The target is a DUF3224 domain-containing protein from Pseudomonadota, possibly a single domain of it: MMGAMPAGAAEATGQFNVQLTPLPAAPGGIGQYRLDKQFSGDLVASSGGLMLSGGDPAKGAAGYVAMELVTGRLAGRSGGFALQHSGTMSGDGQHLQIVIVPGSGTGALASISGTMTIRISGKDHFYTMRYELPAAP

The starting design is a 73-residue minibinder: DNNDENDQDDIFAIIQILQKILKILEKILEILSRSGSGNGNGDGSDDKKILKYLIDVVKDLIQKYFFEWLRQQ

The site is a face of target strands bearing L20, Y33, M51, Y64, M89, L96 and I120, bordered by loops around P57, G91 and G122. The binder meets it with two helices and the loops at its ends. All structures and binding outcomes here are computed by a model, not measured. Each round changes the working design, the best so far, and is compared with it.

Round 1. What happens with F66->L and L70->F in the binder's second helix? F66 lies against target S53, P57, A62 and M89, and L70 against target Y33, M51, S53 and Y64.

Result: Predicted binding is greatly reduced, and the starting design stays. L66 loses target S53 and M89, while F70 gains target A62 but loses Y33. Both remain hydrophobic, so the problem is probably shape.

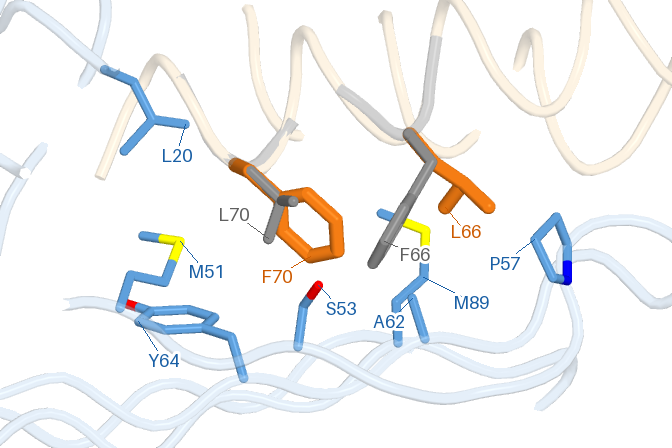
L70->F and F66->L, old side chains gray and new ones orange, with target residues including M51, S53, P57 and Y64 in blue. The close-ups each come from a single predicted structure, whose polar contacts are dashed; the text follows the consensus of the predictions, so the two can differ.

Round 2. How do N6->D, F12->V and D60->S fare? N6, in the binder's opening loop, touches target R119 and hydrogen-bonds to the I120 backbone. F12, in the first helix, covers target M89, G93 and Q94. D60, in the second, has no lasting contact.

Result: Predicted binding is essentially unchanged, so none is kept. D6 loses the hydrogen bond, but V12 reaches the same target residues as the ring, suggesting that a smaller side chain suffices.

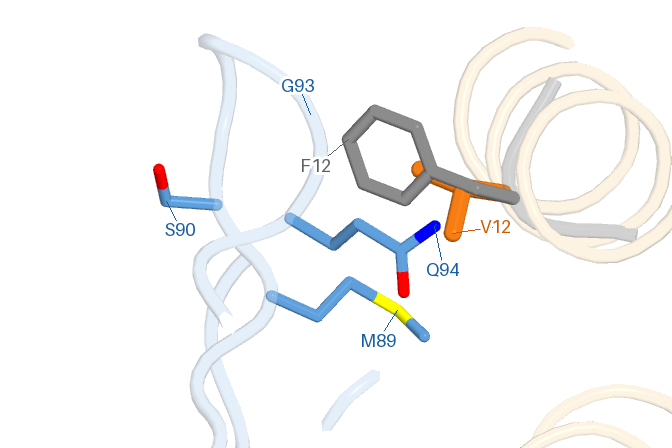
F12->V with target M89, S90, G93 and Q94.

Round 3. What about E5->R and Q16->V? Binder E5, in the opening loop, grazes target R119 and I120, and Q16, in the first helix, grazes target S90 and G91.

Result: The pair leaves predicted binding about unchanged and is dropped. R5 only skims the target and V16 makes no lasting contact, so both positions seem peripheral.

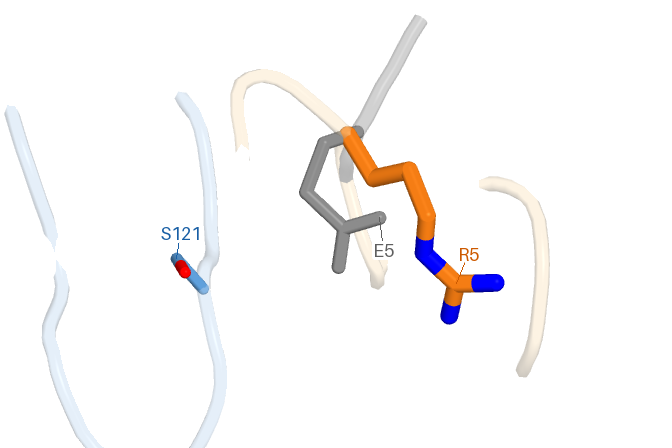
E5->R beside target S121.

Round 4. What follows from D7->V, I62->W and W69->S? D7, starting the first helix, hydrogen-bonds to the backbone of target I120 and G122. In the second helix, I62 touches target P57 and A58, while W69 spans target Y64, G87, T88, M89 and L96 and hydrogen-bonds to Q94.

Result: Predicted binding is sharply reduced, and all are discarded. V7 loses its hydrogen bonds, W62 trades target A58 for A62, and S69 merely brushes target M89. Losing the broad indole ring is a likely cause, though it is not tested alone.

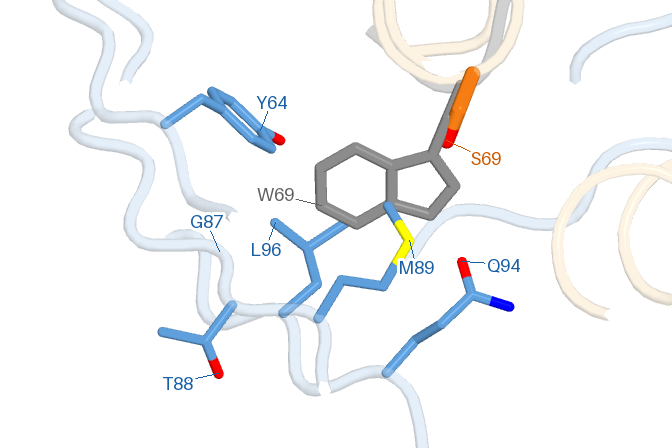
W69->S with target Y64, M89, Q94 and L96.

Round 5. How does the binder respond to D9->E, F66->L and R71->K? D9, in the first helix, hydrogen-bonds to target Q94. F66 sits between target P57 and M89, and R71, late in the second helix, rests on target L20.

Result: Predicted binding is much reduced, and the working design stands. K71 still meets target L20, but E9 loses its bond and L66 retains only target A62. Leucine again seems too small to replace the ring.

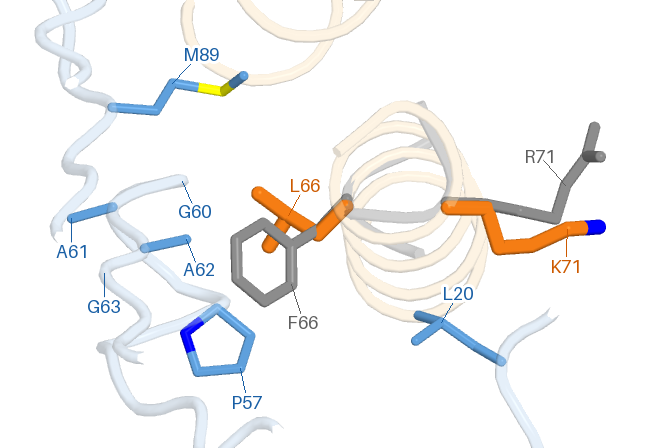
F66->L and R71->K with target L20, P57, A62 and M89.

Round 6. What do Q63->L, W69->H and R71->Q do? In the second helix, Q63 touches target P57, W69 lies across target Y64 and M89, and R71 meets target L20.

Result: They leave predicted binding greatly reduced and are dropped. The binder cannot be placed reliably, so its new contacts are unknown. Histidine may be too small and polar to stand in for tryptophan.

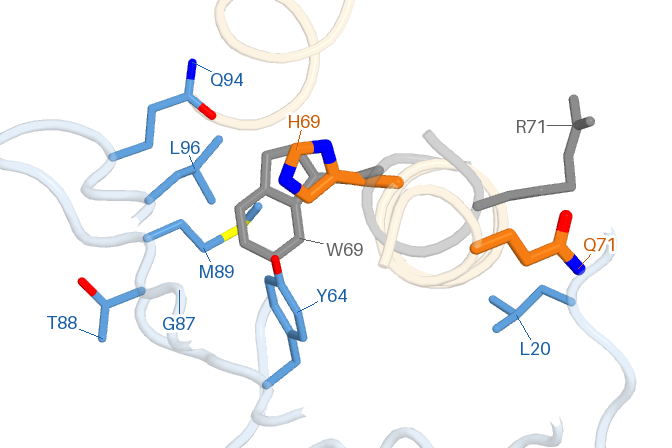
W69->H and R71->Q, laid onto the earlier design's pose, with target L20, Y64, M89 and Q94.

Round 7. What comes of F66->A, L70->V and Q72->D? F66 and L70 cover the target patch around S53, and Q72, ending the second helix, touches target I120.

Result: Predicted binding is reduced by a wide margin, and nothing is kept. The modelled pose is too uncertain to read. Shrinking both hydrophobic residues plausibly removes much of the packing, and aspartate may suit a nonpolar neighbor poorly.

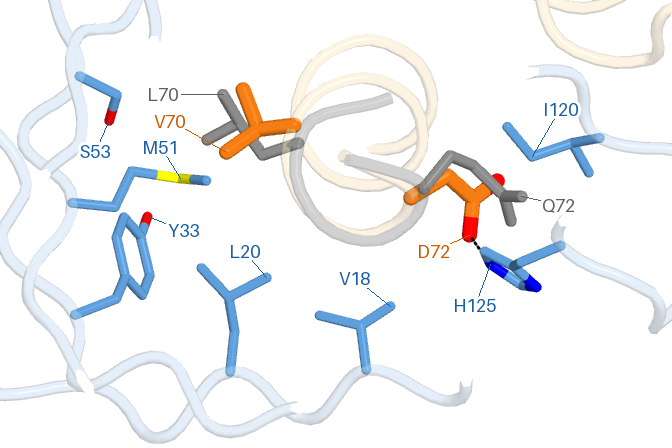
L70->V and Q72->D with target Y33, M51, S53 and I120.

Round 8. How do E5->I, D7->N and D9->L turn out? Binder E5 skims target R119 and I120, D7 bonds to the backbone of target I120 and G122, and D9 bonds to target Q94.

Result: Predicted binding is about unchanged, and the changes are set aside. None of the new residues holds a contact, and binder N6 lets go too. This polar stretch apparently contributes little, despite its hydrogen bonds.

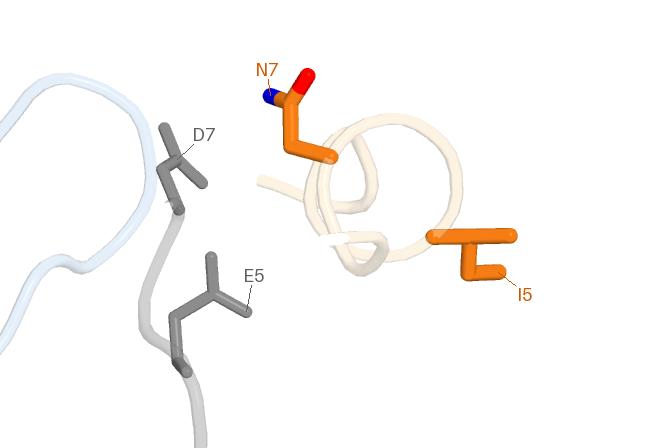
D7->N and E5->I, with the old binder laid onto the new pose and no target residue near enough to draw.

Round 9. What is the effect of Q72->S and Q73->F? Q72 touches target I120. Q73, the binder's last residue, lies against target M51 and Y64, and its backbone hydrogen-bonds to target K37.

Result: Predicted binding is improved, and both changes enter the working design. S72 still touches target I120. F73 keeps the K37 bond and meets target Y64, L96 and I118, while the backbone of binder R71 gains a bond to target H125. A ring probably suits these hydrophobic neighbors better than an amide, though S72 may share the credit.

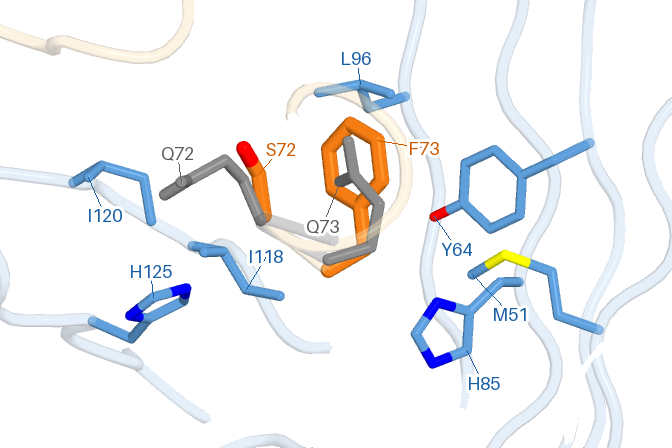
Q73->F and Q72->S with target Y64, L96, I118 and I120.

Round 10. What happens with N6->D and Q8->S? N6 touches target R119 and bonds to the I120 backbone. Q8, in the first helix, now grazes target Q94, I118 and I120.

Result: With predicted binding effectively unchanged, neither is kept. D6 preserves the contacts of the similarly shaped asparagine, and S8 makes only glancing ones.

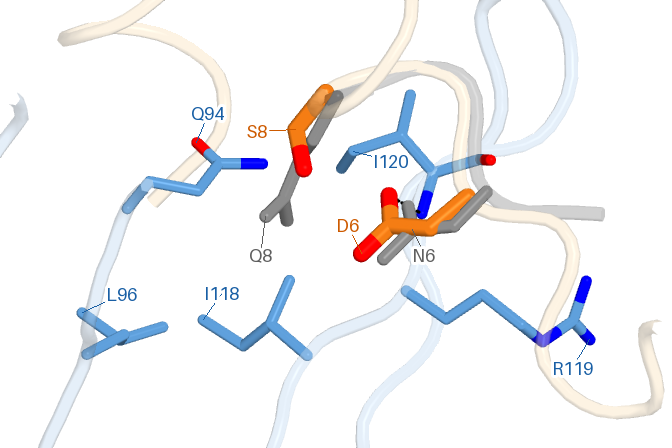
N6->D and Q8->S with target Q94, R119 and I120.

Round 11. How do D7->Q and R71->S fare? D7 lies along target I120 and S121, bonding to the backbone of I120 and G122. R71 rests on target L20 and bonds to target H125.

Result: Predicted binding is about unchanged, and the working design stays. Q7 loses the G122 bond and S71 loses L20. The bonds to I120 and H125 survive, probably because they use the binder's backbone.

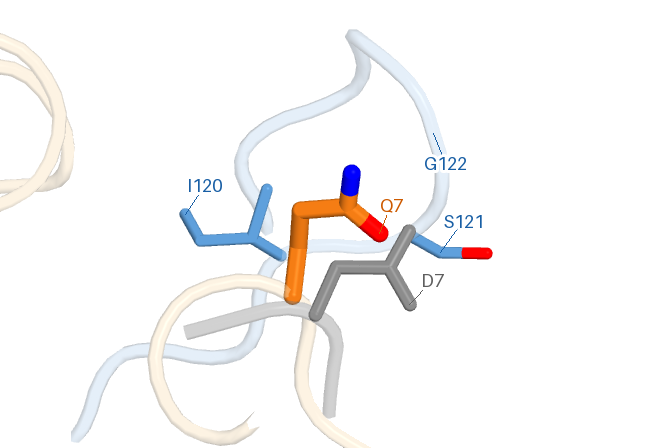
D7->Q with target I120, S121 and G122.

Round 12. What about D7->Q with D9->E and K52->N? D7 binds along target I120 to G122, D9 bonds to target Q94, and K52, in the second helix, has no lasting contact.

Result: These leave predicted binding nearly unchanged and are not adopted. Q7 keeps the I120 bond, E9 only brushes Q94, and N52 stays clear. The bonds to target G122 and Q94 lost here seem dispensable.

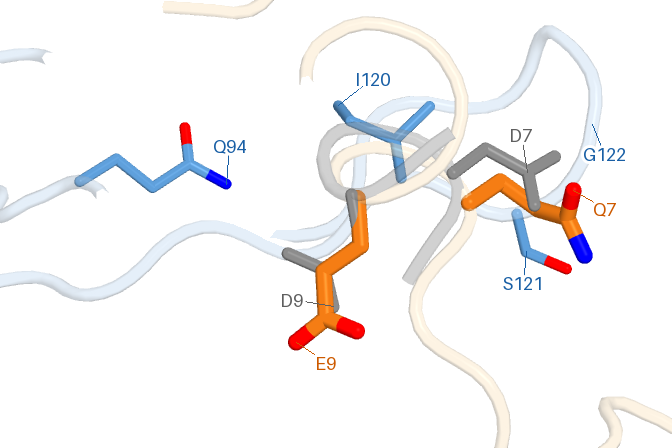
D7->Q and D9->E with target Q94, I120 and G122.

Round 13. What do F66->Y, R71->M and S72->Q bring? F66 contacts target S53, P57, A62 and M89, R71 meets target L20 and H125, and S72 touches target I120.

Result: Predicted binding is reduced, so all are dropped. The contacts do not explain this: they persist, and Y66 adds a hydrogen bond to the target G63 backbone. Burying a hydroxyl may cost more than that bond returns, but the changes are not separated.

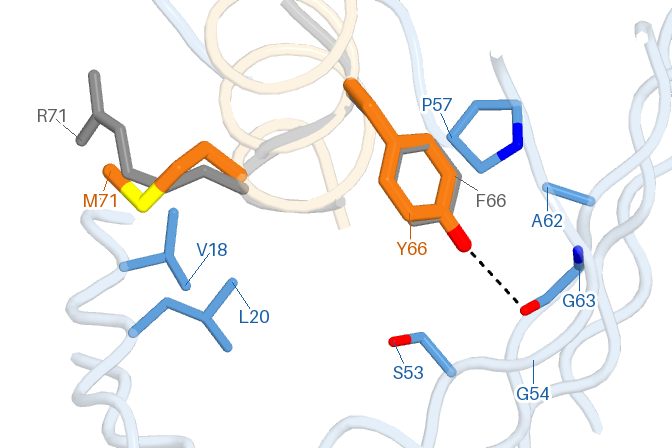
F66->Y and R71->M with target L20, P57, A62 and G63.

Round 14. How does N6->D combine with D7->Q? Both old residues hydrogen-bond to the target I120 backbone, and D7 also to that of G122.

Result: Predicted binding is practically unchanged, and the pair is left out. D6 only skims the target while Q7 retains the I120 bond, again suggesting a tolerant edge.

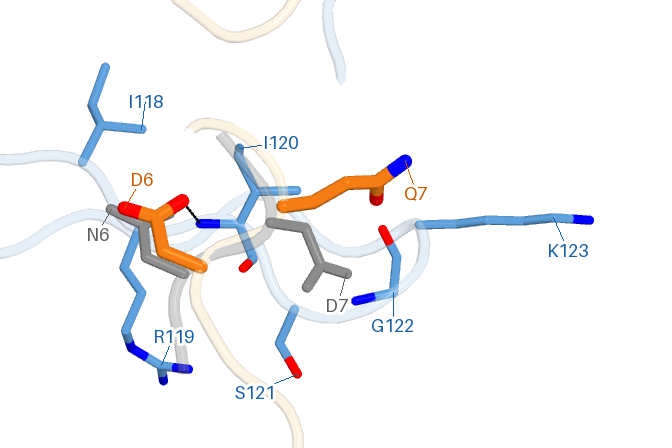
D7->Q and N6->D with target R119, I120 and G122.

Round 15. What follows from E5->Q and F12->S? E5 grazes target R119 and I120, and F12 covers target M89, G93 and Q94.

Result: Predicted binding stays about unchanged, so neither is retained. Q5 and S12 touch only lightly, while binder I15 and Q16 gain contacts with target P57 and G60 respectively, which may compensate for the ring.

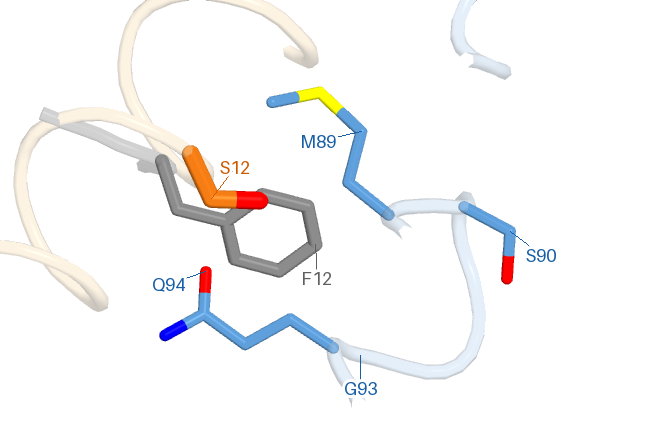
F12->S with target M89, G93 and Q94.

Round 16. How do W69->S, S72->L and F73->W turn out? W69 contacts target Y64, T88, M89 and Q94, S72 touches target I120, and F73 meets target Y64, L96 and I118.

Result: Predicted binding is severely reduced, and all are discarded. No dependable pose emerges. Larger residues at the binder's end evidently fail to make up for W69, and might cause crowding themselves.

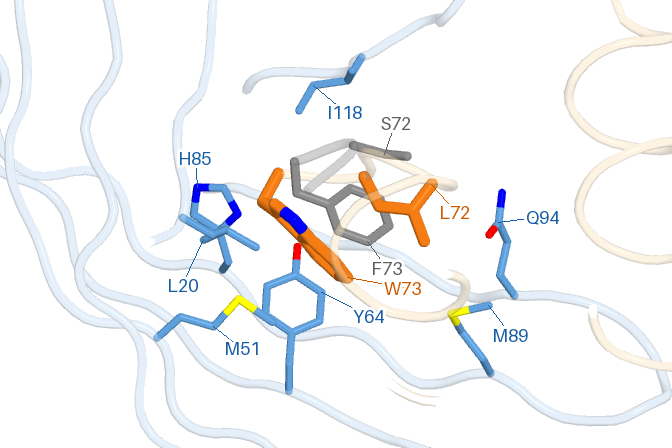
F73->W and S72->L with target M51, Y64, H85 and I118.

Round 17. What is the effect of E5->M and L22->Y? E5 skims target R119 and I120, and L22, in the first helix, touches target A58.

Result: Predicted binding is largely unchanged, and the working design stands. M5 makes no lasting contact and Y22 just brushes A58, so added bulk seems to find little use at the rim.

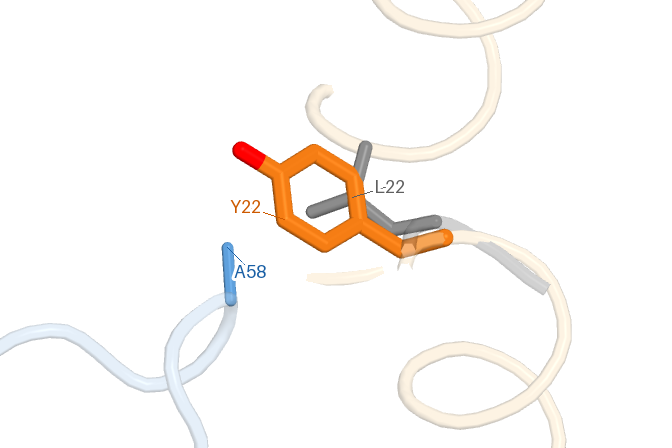
L22->Y beside target A58.

Round 18. What comes of N6->D, Q8->S and F12->V together? N6 meets target R119 and I120, Q8 grazes target Q94, I118 and I120, and F12 covers target M89, G93 and Q94.

Result: Predicted binding is improved, and all three join the working design. D6 and V12 keep their predecessors' contacts, S8 hydrogen-bonds to target Q94, and binder Q16 bonds to the target S90 backbone. Only F12->V separates this from round 10, yet round 2 included it without gain. Valine may help in this combination by letting the helix settle against the target.

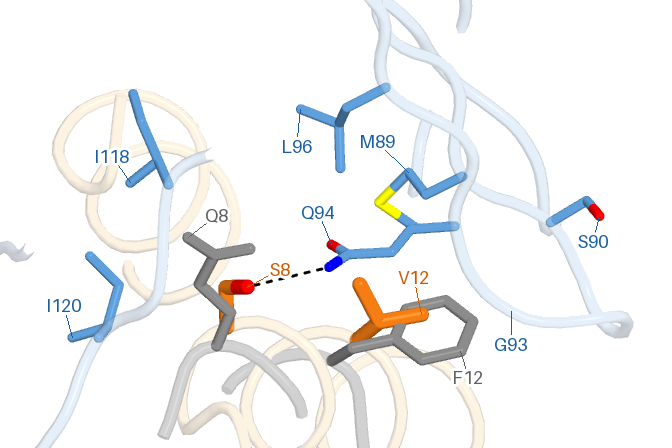
F12->V and Q8->S with target M89, S90, G93 and Q94.

Round 19. What do V12->I, I15->Y and Q63->K do? In the first helix, V12 meets target M89, G93 and Q94, and I15 meets target M89. Q63 grazes target D56 and P57.

Result: Predicted binding is greatly reduced, and none is kept. Y15 bonds to the target P57 backbone and K63 still brushes P57, but I12 loses target G93. Binder S8 and D9 lose their bonds to target Q94, and F66 loses target M89. The added bulk probably disturbs the fit around M89.

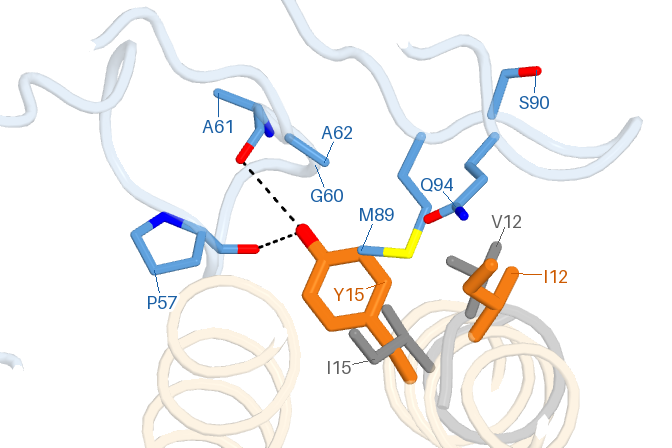
V12->I and I15->Y with target P57, M89 and Q94.

The best design overall, from round 18, carries N6->D, Q8->S, F12->V, Q72->S and Q73->F and has a confidently predicted interface: DNNDEDDSDDIVAIIQILQKILKILEKILEILSRSGSGNGNGDGSDDKKILKYLIDVVKDLIQKYFFEWLRSF

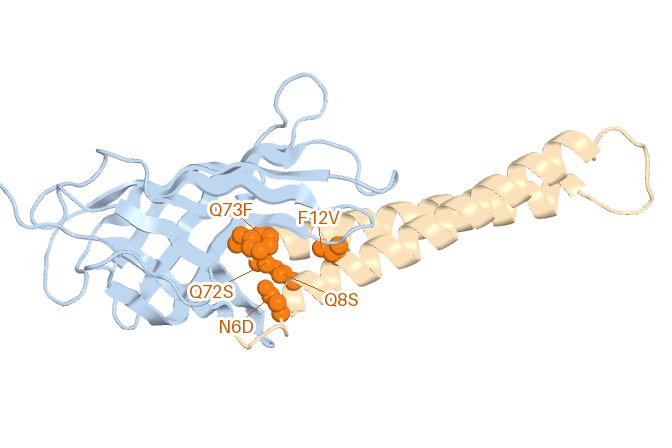
The final complex, target pale blue and binder pale orange, with side chains that differ from the start as orange spheres.

What does this target want from a binder? The predictions favor a hydrophobic face on the second helix: F66 between target P57 and M89, W69 across target Y64 and M89 with a bond to Q94, and L70 against target Y33 and M51. Every variant altering these does worse, though always with several changes at once. Binder F67, beside target L20 and P22, belongs to this face but is never varied.

They also favor phenylalanine at binder position 73, against target Y64, L96 and I118, paired with serine at 72. In the first helix, they prefer compact V12 together with D6 and S8, and I15 left against target M89. Binder positions 5, 7, 9, 22 and 71 appear tolerant. The predictions argue against shrinking F66 or W69, making them more polar, or crowding target M89, and an extra hydrogen bond does not appear to be worth a poorer fit.